# Nanobody substitutions at the surface of ribonuclease VapC

Target, ribonuclease VapC from the Terrabacteria group: MIVLDADVIIAHFDASNVHHERAETLLTREIGEDFGANPLTLAEVLVVPARDNRLETVRTALRELEVQELPFPDDTAVKLAELRAATGLKMPDCCVLLTAEHCAARVASFDDRVIQAAITRNVEALSQ

Starting binder, a nanobody (VHH): QWQLVESGGGLVQAGGSLRLSCTASGFTFSDNDMGWYRQTAGNEREWVALILHTGSTFYADSVKGRFTISRDNAKNTVYLQMNSLKPEDTAVYYCTAEDLWSFSPDDDYWGQGTPVTVSS

Backbone model:
């Protein structure tokens, strides 16, 4: 299982994104793995599609990539507060890392703060 | 009102060292996480290092082993010791203070920046 940060998913769907090739290389290399994201991460990906009336197009693309929506665990509020205090990550990034910890998954992100926090917490991290 | 004042930037040759300082005023310094970012022209700001109010430290992979962040709560000052400098480290360096109650980077405090140039 690989938990995807929003920046990986956005880079995959946007050919003009500076990280597009990086996302393509990562997702192609890991195609045999299960992909997942928490509801907040998926919402971040869908904001511009919702504004532009392209939600079904992008939701279909997410289904084709087989990205699972991963629910938050019990006691998420306490767990996020503790994770923020230990890592200094902002809350959206805490959600990504919490989801990876809960699922015993690897995290994929292009954000160095997320990657370094994951390493410190013994979560395997993919930056490319 | 918060004030963050960076100093210690300048011109240095590759392989050299610099020590950046950032002095804070107008609040309880020890309750904040402190950080450094850098920016080159035409690019987004890049995270460099973070030191938590607890003293725990985190580094971007590109600077790990070369840069050291530290803090002196008695002087309301955070430092960035930059060793083995490369031309790629050329940027404007910004100090940040991150309140424990902050939810986004827009809620953080930023200094005006100190330029660092590493010549080859």

The site centres on a VapC loop, Gly88 to Lys90, and the helices around it. At the start, binder Glu98 and Asp108 in CDR3 form salt bridges with target Lys90, while binder Glu98, Tyr37 and Trp47 engage target Arg113. In CDR2, binder Leu52 and Phe58 rest against target Thr87. Numbering is sequential along each chain and follows no antibody scheme.

All structures and outcomes here are computed predictions, with no laboratory measurement behind them.

## D108E

Judge the D108E design: does binding to VapC drop?

Prediction: Yes, it drops steeply. Binder Asp108 forms a salt bridge with target Lys90, but with glutamate there the nanobody cannot be placed reliably. The charge is unchanged, which suggests that the extra methylene upsets the geometry. The starting design remains the running best.

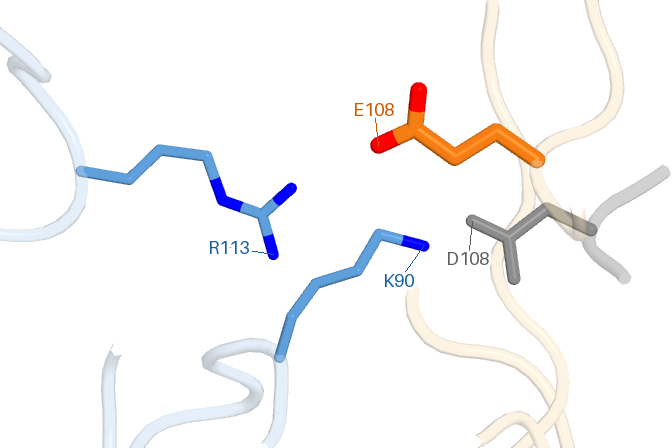
D108E beside target Lys90 and Arg113, with the old side chain gray, the new one orange and target residues blue. The close-ups each come from a single predicted structure, whose polar contacts are dashed; the text counts only contacts that most of the models share.

## F103T

If we swap in F103T, does the binder hold onto VapC any differently?

Prediction: Yes, it is expected to hold on better. Binder Phe103 in CDR3 only grazes target Lys90 and Met91, whereas threonine settles against target Glu44 and Pro92. A smaller, polar side chain may fit better beside that acidic group.

The pose also shifts. Binder Asp33 gains a salt bridge with target Arg84, the binder's own Glu44 hydrogen-bonds to target His19, and binder Leu50 meets target Gly88. Binder Glu46 escapes the like charge of target Asp112, while binder Trp47 leaves target Asp112 and Gln116. F103T is carried forward.

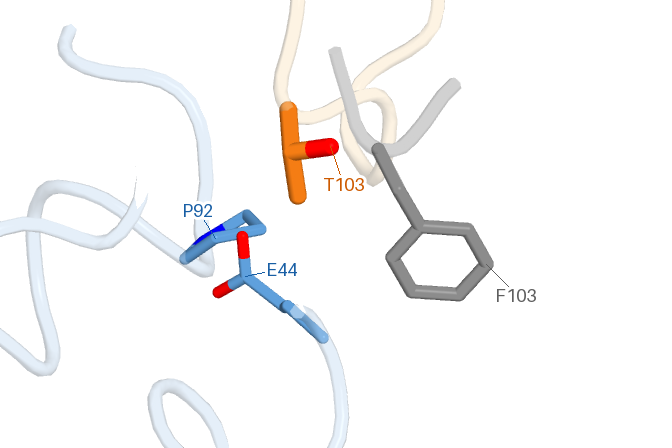
F103T with target Glu44 and Pro92, the old binder laid onto the new pose.

## W101D

How does the W101D design bind compared with the running best?

Prediction: It binds far more weakly. Binder Trp101 in CDR3 lies against target Met91 and Pro92, and aspartate leaves no dependable pose. A short, charged side chain is probably a poor partner for these nonpolar residues. Trp101 stays.

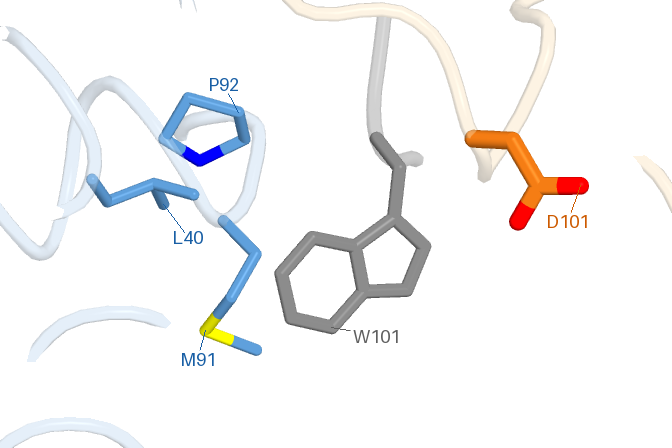
W101D laid onto the earlier design's pose, with target Leu40, Met91 and Pro92.

## N32R and T103S

Would you say the design with N32R and T103S binds more tightly or more loosely than the running best?

Prediction: More tightly. Binder Ser103 keeps threonine's contact with target Pro92 and now hydrogen-bonds to target Glu44. Binder Leu52 gains contact with target Gly88, and binder Ser102 now bonds to target Lys90 through its backbone instead of its side chain.

Binder position 32, in CDR1, has no steady target contact as either asparagine or arginine. Serine is therefore the likelier contributor, although the pair cannot be separated here. Both substitutions are carried forward.

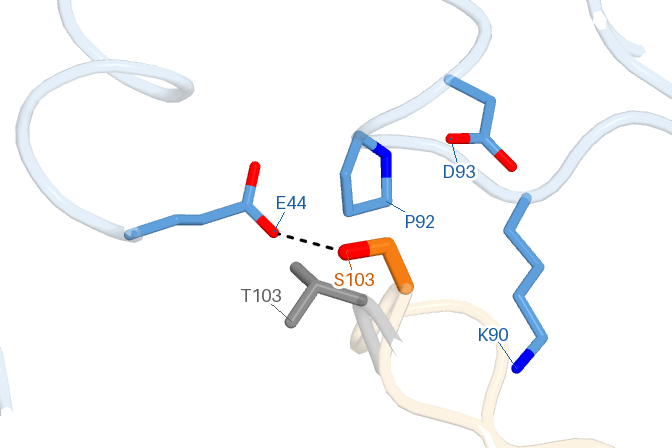
T103S with target Glu44, Lys90, Pro92 and Asp93.

## D99S

Does D99S sacrifice binding strength?

Prediction: Yes, a great deal of it. Binder Asp99 in CDR3 only brushes target Lys90, yet the serine design has no reliable placement. So light a contact does not explain the loss; the aspartate may help shape the loop. Asp99 is retained.

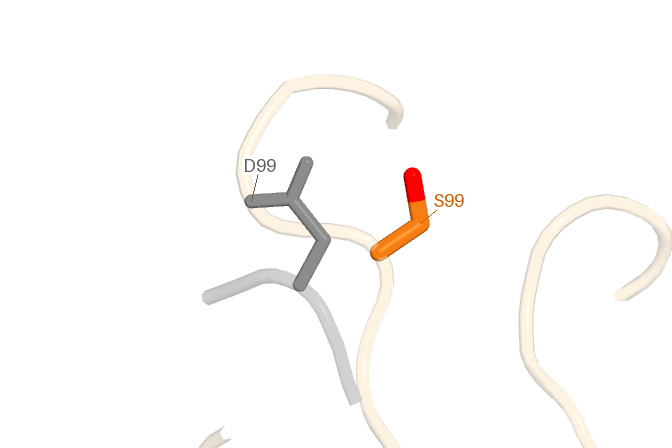
D99S, with no target residue close enough to be drawn.

## W101M

Is W101M affinity-enhancing, affinity-reducing or affinity-neutral?

Prediction: Roughly affinity-neutral. Binder Met101 leans on target Met91 just as Trp101 does. Taken with W101D, this suggests that the position needs a sizeable nonpolar side chain, though not necessarily a ring. The running best keeps Trp101.

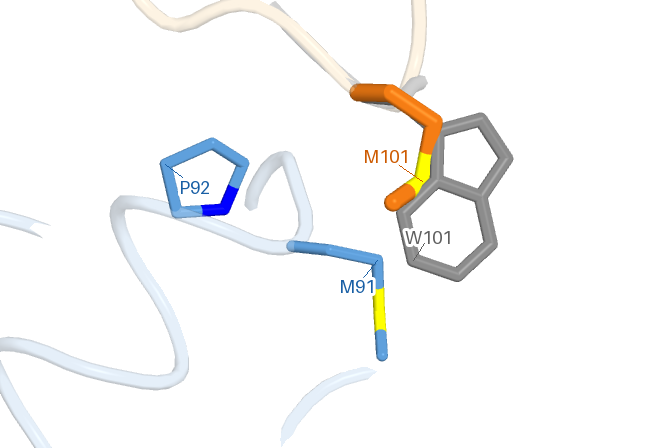
W101M with target Met91 and Pro92.

## L50V

Judge the L50V design: does binding to the target drop?

Prediction: No, it climbs. Binder Leu50 in CDR2 sits against target Gly88, while the shorter valine only skims target Gly88 and Arg113. The contacts alone do not explain the gain, but less bulk may ease crowding against the target loop. L50V joins the running best.

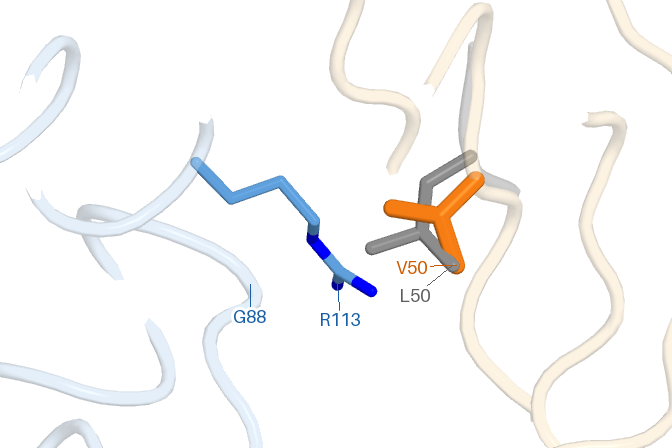
L50V with target Gly88 and Arg113.

## F58Y and S103M

With F58Y and S103M swapped in, does the binder hold on any differently?

Prediction: Yes, its modelled hold weakens. Binder Phe58 in CDR2 covers target Ala86, Thr87 and Gly88. Tyrosine keeps these contacts and reaches target Ala85, hydrogen-bonding to its backbone. Binder Met103 touches target Leu40, Glu44 and Pro92 but lacks serine's hydrogen bond to that glutamate.

Hydrogen bonds from binder Asp61 to target Gln116 and from the binder Ser102 backbone to target Lys90 also disappear. The lost polar contacts may outweigh the gains, but neither substitution can be blamed alone. Neither is kept.

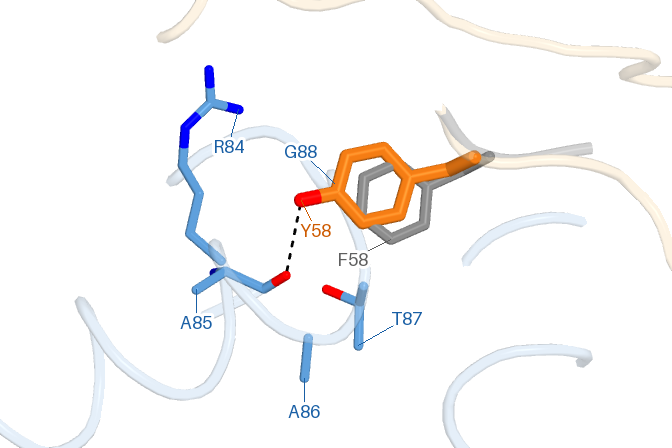
F58Y with target Arg84, Ala85, Ala86, Thr87 and Gly88.

## S104E

How would you describe the binding of the S104E design relative to the running best?

Prediction: It is far weaker. Binder Ser104 in CDR3 has only a glancing contact with target Lys90, and with glutamate no trustworthy pose emerges. The contacts leave the cause open, though the loop may not accommodate extra bulk or another negative charge. Ser104 stays.

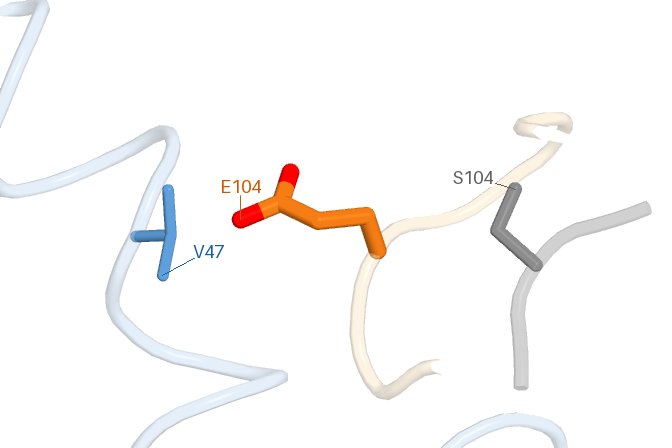
S104E laid onto the earlier design's pose, with target Val47.

## F58Y and S102Y

Could you tell me whether F58Y with S102Y binds more tightly or more loosely than the running best?

Prediction: Much more loosely. In the running best, binder Phe58 covers target Ala86 to Gly88, and the backbone of binder Ser102 in CDR3 bonds to target Lys90. With both tyrosines, the binder cannot be positioned with confidence. A bulky ring at 102 might distort CDR3, but its effect is not isolated from F58Y. Both are set aside.

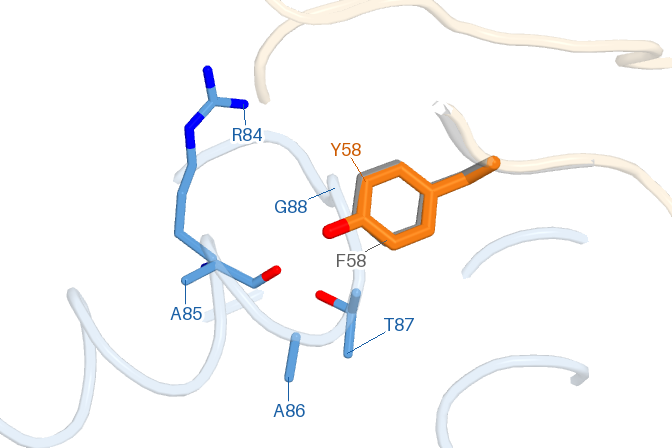
F58Y laid onto the earlier design's pose, with target Arg84 through Gly88.

## S103Q

Does S103Q sacrifice binding strength?

Prediction: Yes, computed strength falls. Like serine, binder Gln103 hydrogen-bonds to target Glu44 and touches target Pro92, and it also presses against that glutamate. No lost contact explains the decline; the longer side chain may be crowded or costlier to hold still. Ser103 remains.

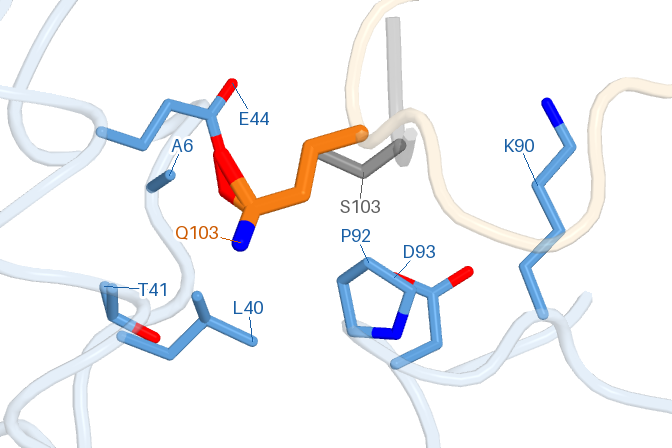
S103Q with nearby target residues, including Glu44, Lys90 and Pro92.

## D99E

How would you categorise D99E: affinity-enhancing, affinity-reducing or affinity-neutral?

Prediction: Strongly affinity-reducing. Binder Asp99 scarcely reaches target Lys90, yet glutamate, like serine before it, leaves the complex without a dependable pose. Charge alone seems insufficient, and CDR3 may need a carboxylate at exactly aspartate's reach. Asp99 is kept.

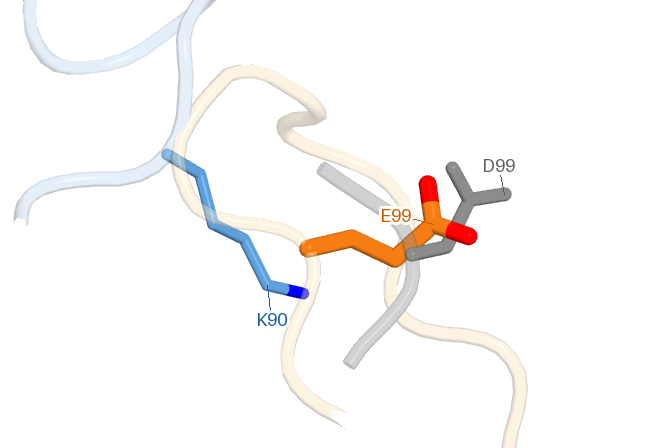
D99E laid onto the earlier design's pose, with target Lys90.

## D108I

Judge the D108I design: does binding drop?

Prediction: Yes, it drops sharply. Isoleucine cannot form the salt bridge that binder Asp108 makes with target Lys90, and the design has no reliable pose. Since glutamate also fares badly, both charge and length probably matter here. Asp108 stays.

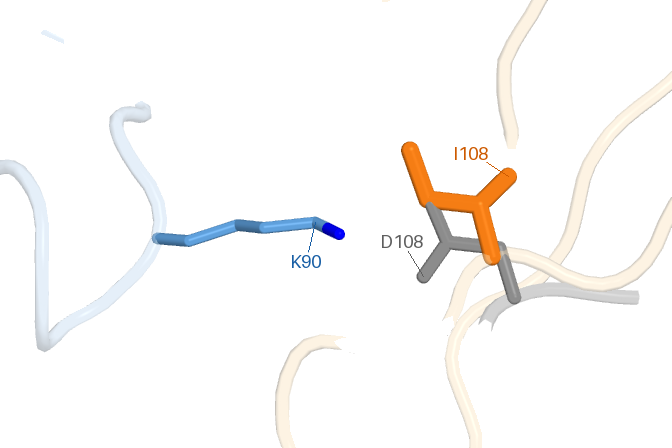
D108I laid onto the earlier design's pose, with target Lys90.

## F58L

If we swap in F58L, does the binder's hold on VapC change?

Prediction: Yes, it is expected to lose much of its hold. Binder Phe58 spans target Ala86, Thr87 and Gly88, whereas leucine reaches only Thr87. Binder Leu52 also parts from target Arg84, and binder Asp61 loses a hydrogen bond to target Gln116. A broad, flat ring probably covers these small residues better than a branched chain does. Phe58 is retained.

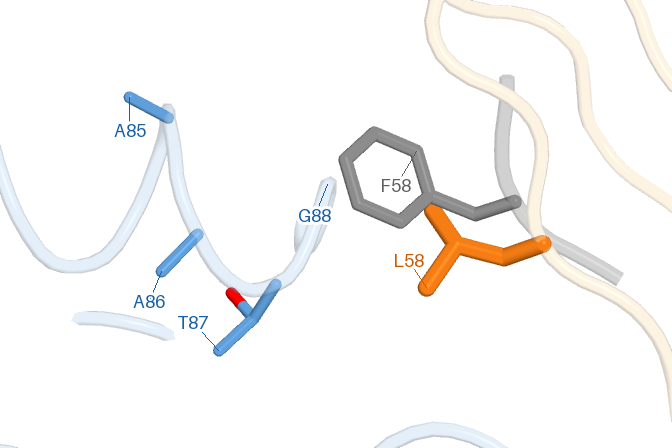
F58L with target Ala85, Ala86, Thr87 and Gly88.

## V50T

How does the V50T design bind compared with the running best?

Prediction: It binds about as well. Binder Val50 skims target Gly88 and Arg113, and threonine skims only Arg113. The two side chains have similar shapes, so compactness seems to matter more here than polarity. The running best keeps Val50.

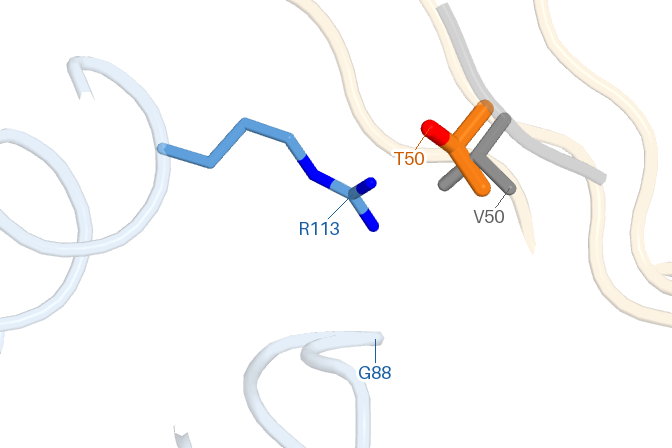
V50T with target Gly88 and Arg113.

## The highest-ranked design

The overall best carries N32R, L50V and F103S relative to the start. It ranks far above the starting design, and its interface is predicted with confidence.

Its sequence: QWQLVESGGGLVQAGGSLRLSCTASGFTFSDRDMGWYRQTAGNEREWVAVILHTGSTFYADSVKGRFTISRDNAKNTVYLQMNSLKPEDTAVYYCTAEDLWSSSPDDDYWGQGTPVTVSS

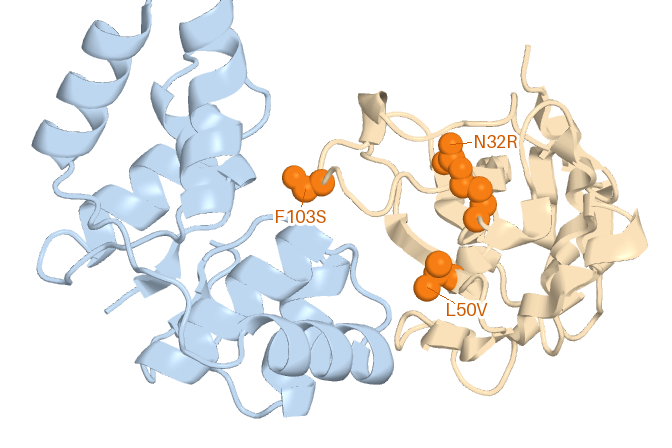
The whole final complex, with VapC pale blue, the binder pale orange and the side chains that differ from the start as orange spheres.

## What VapC wants from a binder

The predictions favor a CDR3 fitted closely around target Lys90, Met91 and Pro92. Binder Asp108 pairs with the lysine, binder Leu100 forms a backbone-to-backbone hydrogen bond with the methionine, and tryptophan or methionine at binder position 101 supplies nonpolar cover. The binder Ser102 backbone also bonds to the lysine, while a small hydroxyl-bearing residue at binder position 103 suits target Glu44.

In CDR2, they favor phenylalanine at 58 over target Ala86 to Gly88, and compact valine or threonine at 50. The modelled interface also pairs binder Asp33 with target Arg84, binder Glu98, Tyr37 and Trp47 with target Arg113, binder Tyr59 and Asp61 with target Gln116, and binder Glu44 with target His19, though no substitution tests these positions.

On the binder, the predictions argue against aspartate at 101, glutamate at 104, leucine at 50 or 58, and long or bulky side chains at 103. They also disfavor replacing Asp99 or Asp108, even with a glutamate of the same charge.